# Editing a nanobody against ribosomal protein uL22

Our starting design is a 115-residue nanobody that sits against a largely helical patch of its target, the large ribosomal subunit protein uL22.

The target: MQVKATAKYMRVSPQKVRKVADAVKGKPVEAGLNVLQFMPQKSAAMIAKVIRSAVANAEVGGVDVDDLVIKGVIADQGPTLKRFRARAQGRGARILKRTSHITVVLEQ

The starting nanobody: QLQLVESGGGLVQAGGSMRLSCAASRNTGRLIMGWHRQAPGKQRELVAKIKGDDAYYADSVKGRFTISRDNTKNTVYLQMNSLKVEDTAVYYCAAERPLLGLKYWGQGTQVTVSS

Co-folded model of the target and the binder:
Amino acid sequence: MQVKATAKYMRVSPQKVRKVADAVKGKPVEAGLNVLQFMPQKSAAMIAKVIRSAVANAEVGGVDVDDLVIKGVIADQGPTLKRFRARAQGRGARILKRTSHITVVLEQ
Amino acid sequence: QLQLVESGGGLVQAGGSMRLSCAASRNTGRLIMGWHRQAPGKQRELVAKIKGDDAYYADSVKGRFTISRDNTKNTVYLQMNSLKVEDTAVYYCAAERPLLGLKYWGQGTQVTVSS
């Protein structure tokens, strides 16, 4: 049985999410959350929040949360935000800020 | 979803004793179990909690109240001795697993201490 949660429009690149995701994939939920709480990256806290959302969904469905394993953490590309920076020679430069949609899949 | 049902409340004279029970719908051994209370016009406050074998008590109840659990019955108890009028409140059973972001509340049971 699989249970999911998705957080959209997260202000973090998909690459940064995937690097942290590799640290918890395949772990029991509690073990994965323990790992994430000691990681300094912003994406670790974001992933932990999505995991807790998926745990809440599983609990509502009557699943024993101690039987859950982190099957996957999927980072999809969200909208790219565009910013202008003024430059001394009169032309602006674009700065791209990537976003992600983070999906956590838990499996019993 | 975990269900918590309190029982044992009622009316008691000051100086008396009362035991509250909190029955859980499934095993609570991995949960932090606790009791909170809310007096009229006041915010809900922690009274006692138990994690494994370690108990914590609010200063106002230390030495008078004892929290315990019986995991074979999925039940948590609050033994209240030397009751005072200021212990009058609705008492709520709580269960939580903070790392997982889970918290559950019972419906509450009224405790009234008369002088």

All structures and binding changes here are computed, and none is measured at the bench. Numbering runs sequentially along each chain and follows no antibody convention.

In the nanobody's CDR3 loop, Arg97 forms salt bridges with target Glu30 and Asp66. Leu99 rests on target Leu33, Leu100 on target Glu30, and Leu102 on target Val55, Glu59 and Val65. From CDR1, Arg26 pairs with target Glu59 and Arg30 with target Asp66. The binder's Gln1, Leu2 and Tyr104 also gather around Glu59. We compare each design with the baseline, meaning the best one so far.

## Leu31Ser + Gly101Tyr

Binder Leu31, in CDR1, has no lasting contact with the target, and Gly101, in CDR3, only grazes target Arg52. Editing them is predicted to be helpful, and this design becomes the baseline. Tyr101 lies against Arg52, Leu100 gains target Val55, and Ser31 finds no partner. The ring plausibly adds surface that glycine lacks, though we cannot separate the two edits.

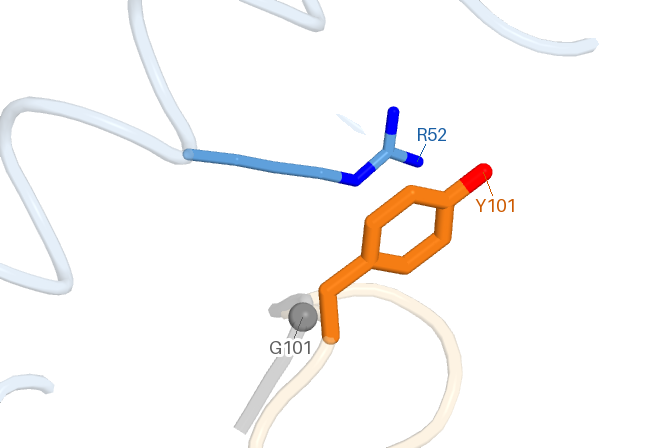
Gly101Tyr beside target Arg52, with the old residue gray, the new one orange and target residues blue. Here and below, any dashes link polar atoms that lie close in one sampled model; the text counts only contacts that most of the models share.

## Arg97Tyr + Tyr101Gly

Arg97 bridges target Glu30 and Asp66, while Tyr101 leans on target Arg52. This design is far inferior by the score, so the baseline stands. Tyr97 touches target Val65 and hydrogen-bonds to Asp66, but both salt bridges vanish, and Gly101 holds nothing. A neutral ring is probably a poor substitute for a positive charge between two acids, although the glycine may share the blame.

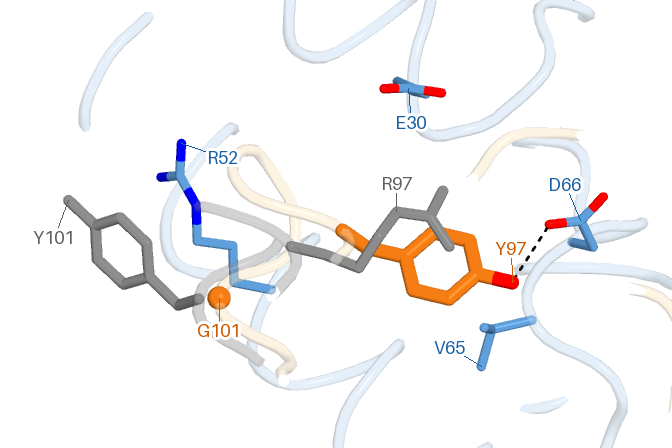
Arg97Tyr + Tyr101Gly with target Glu30, Arg52, Val65 and Asp66.

## Arg30Lys + Leu99Tyr

In this baseline, binder Arg30 pairs with target Glu30. Leu99 nestles against target Leu33 and Asn34, its backbone hydrogen-bonded to target Arg52. The edits are expected to reduce affinity and are dropped. Lys30 pairs with target Asp66, while Tyr99 keeps the backbone bond but trades the leucine's packing for a hydrogen bond to target Gln37. That may be a poor exchange.

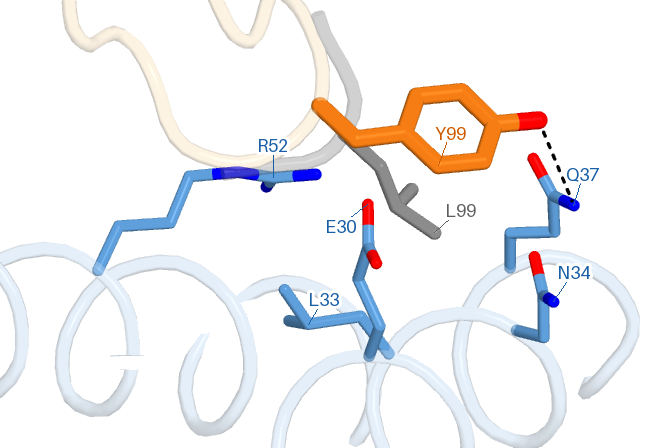
Leu99Tyr among target Glu30, Leu33, Asn34, Gln37 and Arg52.

## Leu99Arg + Leu100Ile + Tyr101Ser

Now three CDR3 neighbors change. Leu99 covers target Leu33 and Asn34, Leu100 target Glu30 and Val55, and Tyr101 target Arg52. The combination is predicted to be very harmful, and we keep the baseline. Arg99 hydrogen-bonds to Asn34 but leaves Leu33, Ile100 shifts to target Leu33 and Val65, and Ser101 scarcely reaches Arg52. Disturbed packing along the loop is a likely cause.

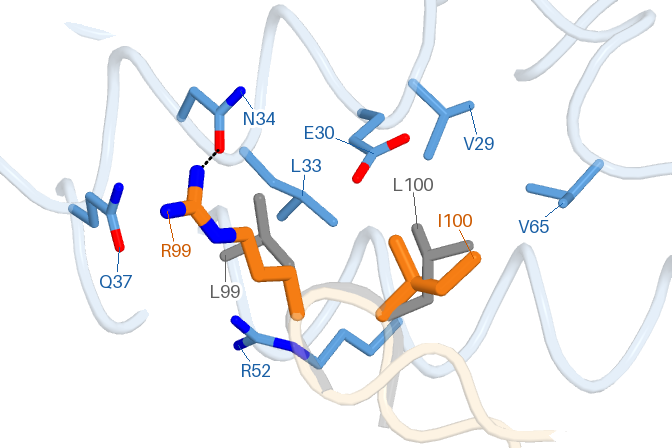
Leu99Arg + Leu100Ile with nearby target residues, including Glu30, Leu33, Asn34 and Val65.

## Arg26Ser + Arg30Ser + Arg97Leu

All three arginines face target acids: Arg26 pairs with Glu59, Arg30 with Glu30, and Arg97 with Glu30 and Asp66. Replacing them is expected to hurt badly, so nothing carries forward. Ser30 manages a hydrogen bond to Glu30, while Ser26 and Leu97 only brush the target. New backbone bonds from binder Gln1 to target Gly62 and Val63 apparently cannot make up for the lost salt bridges.

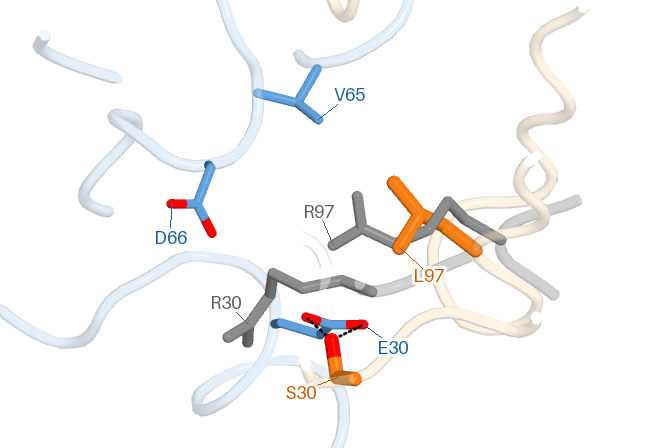
Arg97Leu + Arg30Ser facing target Glu30, Val65 and Asp66.

## Tyr56Asp + Tyr104Trp

Tyr56, in CDR2, has no regular target partner, whereas Tyr104, in CDR3, rests against target Glu59 and hydrogen-bonds to it. This pair is expected to enhance affinity, and both edits join the baseline. Trp104 keeps both interactions, and Asp56 stays unengaged. Binder Leu2 gains a backbone bond to Glu59, while Leu100 and Leu102 lose some packing. The larger ring may cover Glu59 better, but an indirect effect of Asp56 remains possible.

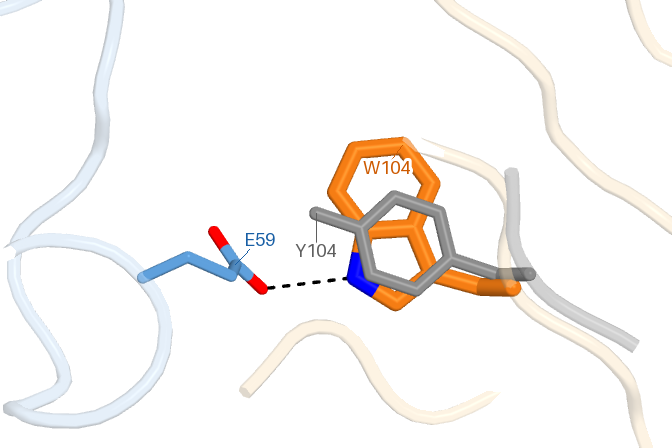
Tyr104Trp next to target Glu59.

## Thr28Ile + Lys51Asp + Ala55Thr

Binder Thr28 sits in CDR1, Lys51 and Ala55 in CDR2, and none consistently touches the target. The edits are predicted to be harmless but bring no gain, so the baseline stays. The new side chains make no lasting contacts either, which probably explains why even a charge reversal passes unnoticed.

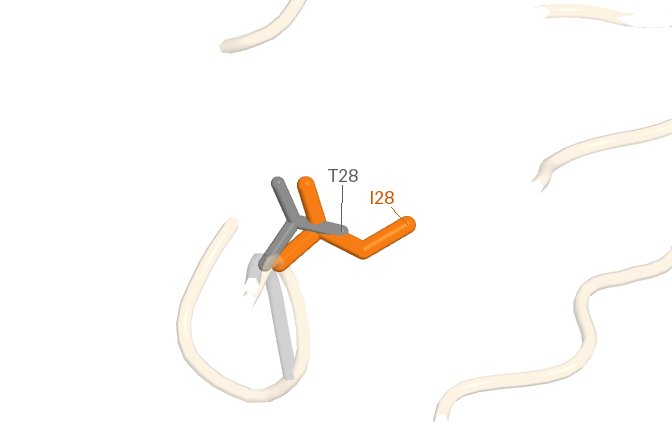
Thr28Ile, with no target residue near enough to draw.

## Arg97Ser + Tyr101Asp + Trp104Tyr

Back in CDR3, Arg97 holds target Glu30 and Asp66, Tyr101 meets target Arg52, and Trp104 meets target Glu59. By the score this design is greatly inferior, and we set it aside. Ser97 loses both acids, Asp101 only skims Arg52, and Tyr104 keeps the Glu59 contacts. Binder Arg30 also loses its salt bridge to Asp66, so weaker charge pairing is a likely contributor.

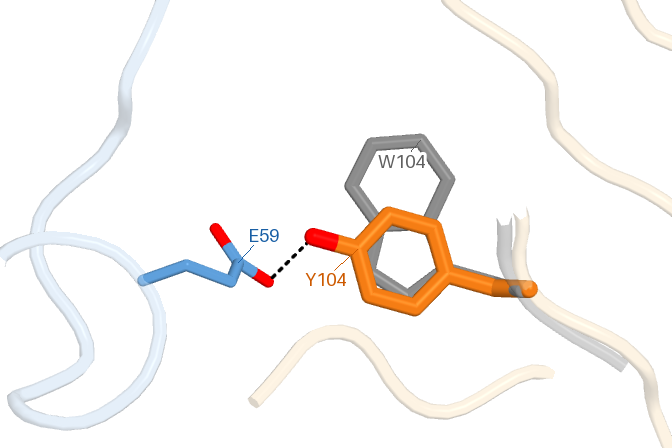
Trp104Tyr alongside target Glu59.

## Leu99Tyr + Tyr101Gln

Leu99 lies over target Leu33 and Asn34, and Tyr101 over target Arg52. These edits are expected to hurt and are not kept. Yet Tyr99 retains the leucine's partners and adds hydrogen bonds to target Asn34 and Gln37, while Gln101 still meets Arg52. Although Leu102 slips off target Val55, the contacts do not readily explain the result. More hydrogen bonds need not mean a better design.

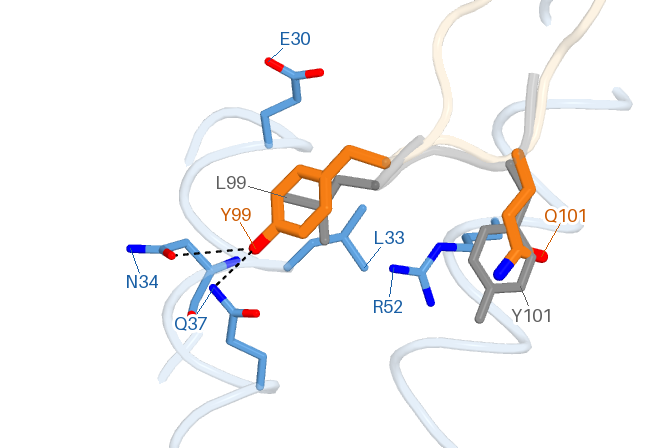
Leu99Tyr + Tyr101Gln with target Glu30, Leu33, Asn34, Gln37 and Arg52.

## Arg30Leu + Leu99Lys

Binder Arg30 now pairs with target Asp66, and Leu99 still covers target Leu33 and Asn34. The design is predicted to be harmful, leaving the baseline in place. Leu30 touches Asp66 with no charge to offer. Lys99 reaches target Glu30 and hydrogen-bonds to Asn34, but abandons Leu33. The missing salt bridge, the missing hydrophobic contact, or both could be responsible.

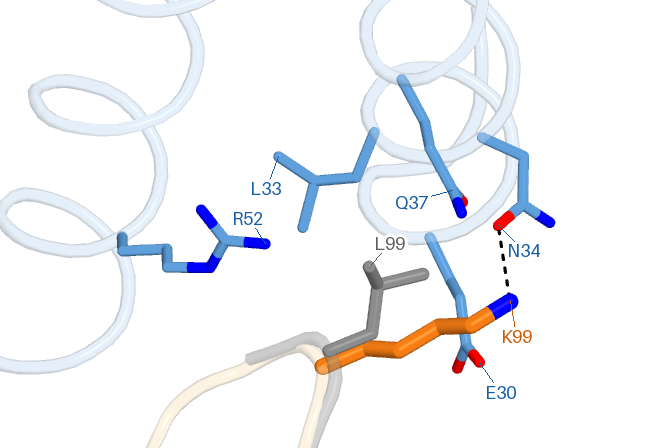
Leu99Lys amid target Glu30, Leu33, Asn34, Gln37 and Arg52.

## Arg97Gly + Tyr101Ala

Here small residues replace Arg97, the partner of target Glu30 and Asp66, and Tyr101, the partner of target Arg52. The pair is expected to reduce affinity sharply and is discarded. The nanobody can no longer be placed reliably on the target, so we have no new contacts to read. Presumably CDR3 has lost too much of what anchors it.

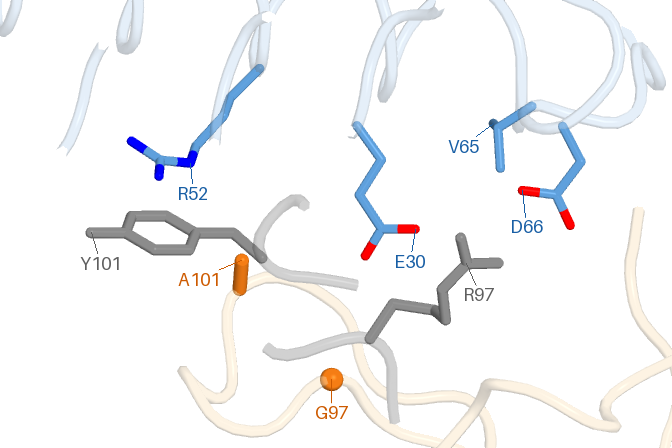
Arg97Gly + Tyr101Ala overlaid on the baseline's pose, with target Glu30, Arg52, Val65 and Asp66.

## Arg30Asn + Tyr101Gln

What about amides in place of Arg30, which pairs with target Asp66, and Tyr101, which leans on target Arg52? They are predicted to be harmless, about level with the baseline, which we retain. Asn30 hydrogen-bonds to Asp66 and Gln101 stays against Arg52, though Leu102 loses target Val55 and Val65. This suggests that neither that salt bridge nor the aromatic ring is essential.

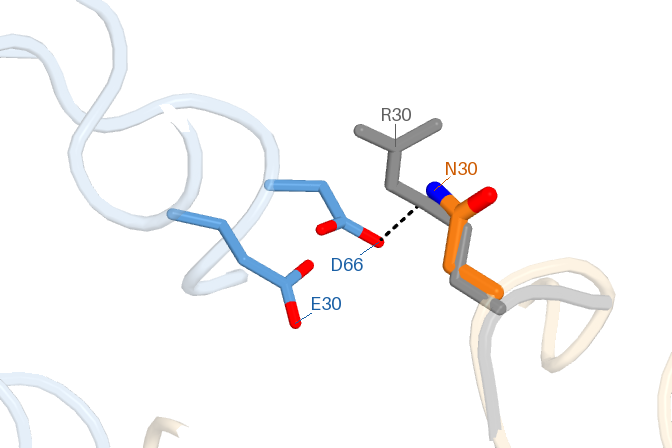
Arg30Asn near target Glu30 and Asp66.

## Ser31Ala + Arg97Tyr + Trp104Tyr

Ser31 has no settled contact, Arg97 spans target Glu30 and Asp66, and Trp104 bonds to target Glu59. Together the edits are expected to hurt severely, and none is kept. Ala31 grazes Asp66 and Tyr104 holds Glu59. Tyr97 hydrogen-bonds to Asp66, as do binder Asn27 and Arg30, but the salt bridges from binder positions 97 and 30 are gone. Hydrogen bonds seem unable to replace them.

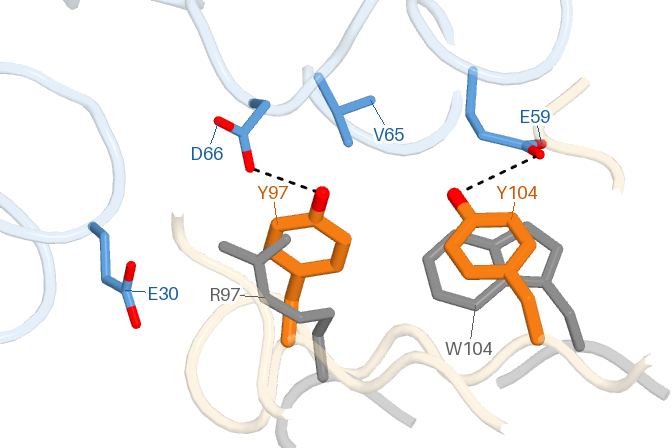
Arg97Tyr + Trp104Tyr with target Glu30, Glu59, Val65 and Asp66.

## Arg26Asn + Arg97Asp

Arg26 forms salt bridges with target Glu59 and Asp64, and Arg97 with target Glu30 and Asp66. The result is far inferior by the score, and the baseline holds. Asn26 hardly reaches Asp64, Asp97 has no stable partner, and the CDR3 leucines rearrange their contacts. An acid at position 97 is probably repelled by the two target acids nearby.

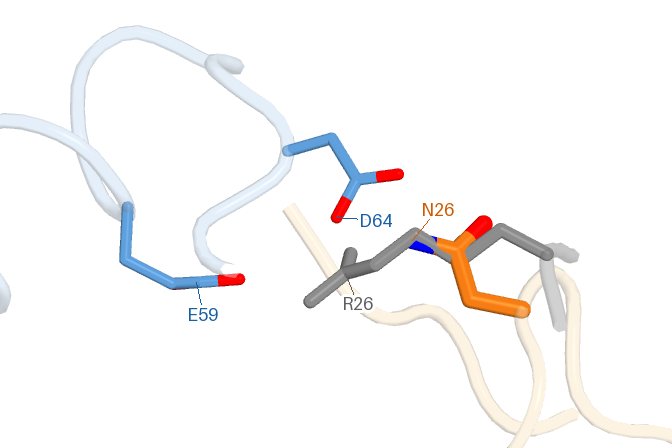
Arg26Asn beside target Glu59 and Asp64.

## Arg26Leu + Asp53Thr + Tyr101Glu

Arg26 again starts out paired with target Glu59 and Asp64. Asp53, in CDR2, has no steady partner, and Tyr101 rests on target Arg52. This design is superior by the score and becomes the baseline. Glu101 stays against Arg52 and adds a salt bridge to it, Leu26 merely brushes Asp64, and Thr53 remains unengaged. The new charge pair is the likeliest explanation, though no design isolates it. The Arg26 salt bridges appear dispensable here.

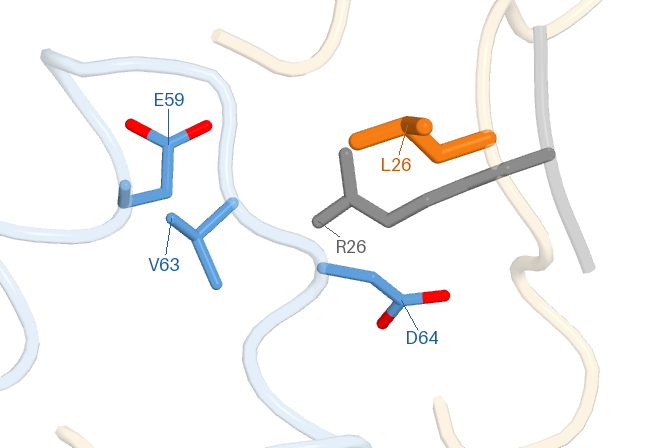
Arg26Leu with target Glu59, Val63 and Asp64.

## Leu26Phe + Leu99Arg + Leu100Tyr

Leu26 skims target Asp64, Leu99 covers target Glu30, Leu33 and Asn34, and Leu100 touches target Glu30 and Val65. The edits are predicted to be strongly harmful and are left behind. Phe26 has no lasting contact. Arg99 forms a salt bridge with Glu30 but gives up its packing, while Tyr100 spreads over target Val29, Leu33, Val55 and Val65 and hydrogen-bonds to Asp66. Binder Gln1 and Leu2 lose their backbone bonds to target Glu59, so the bulkier loop may be shifting the whole nanobody.

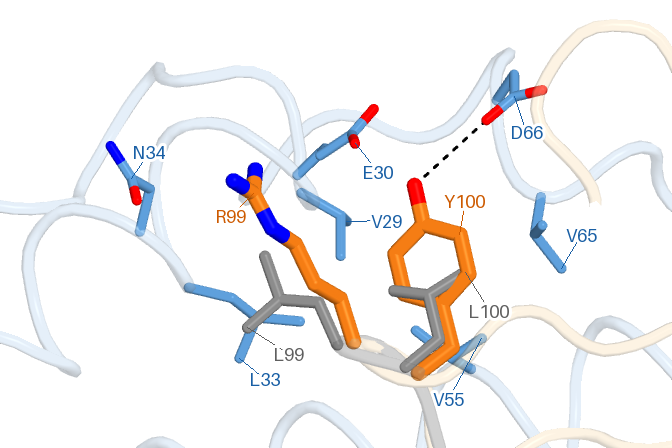
Leu100Tyr + Leu99Arg among target Val29, Glu30, Leu33, Asn34, Val55, Val65 and Asp66.

## The edits carried forward

The best design overall is the one made by Arg26Leu + Asp53Thr + Tyr101Glu. Relative to the start it carries Arg26Leu + Leu31Ser + Asp53Thr + Tyr56Asp + Gly101Glu + Tyr104Trp. It is far superior to the start by the score, and its interface is predicted with confidence.

Its sequence: QLQLVESGGGLVQAGGSMRLSCAASLNTGRSIMGWHRQAPGKQRELVAKIKGTDADYADSVKGRFTISRDNTKNTVYLQMNSLKVEDTAVYYCAAERPLLELKWWGQGTQVTVSS

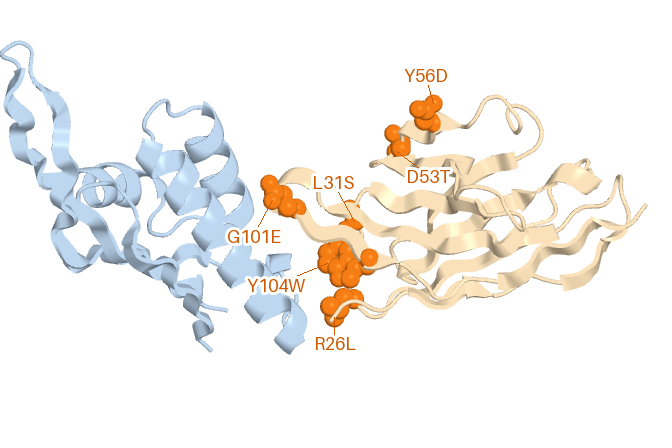
The final complex, with the target pale blue, the binder pale orange and side chains that differ from the start as orange spheres.

## What this target wants

Above all, the predictions favor arginine at binder position 97, between target Glu30 and Asp66. Every design that replaces it fares far worse, although each carries other edits too. They also favor leucine at 99, against target Leu33 and Asn34. Designs with tyrosine, lysine or arginine there all lose ground. Leucine is the safer choice at 100 as well, though it only ever changes alongside Leu99Arg.

At binder position 101, the predictions favor a side chain long enough to lie along target Arg52. Tyrosine and glutamine both do so, and the best design's glutamate adds a complementary charge. At 104, they favor an aromatic hydrogen-bond donor facing target Glu59, with tryptophan in the best design and the binder's first two residues supplying backbone bonds. CDR1 looks more forgiving: position 26 can do without its charge, and position 30 appears to accept a neutral hydrogen-bond donor to target Asp66.

What the predictions discourage is a neutral or acidic residue at 97, or trading the leucine at 99 for a larger polar side chain, even one that makes more contacts.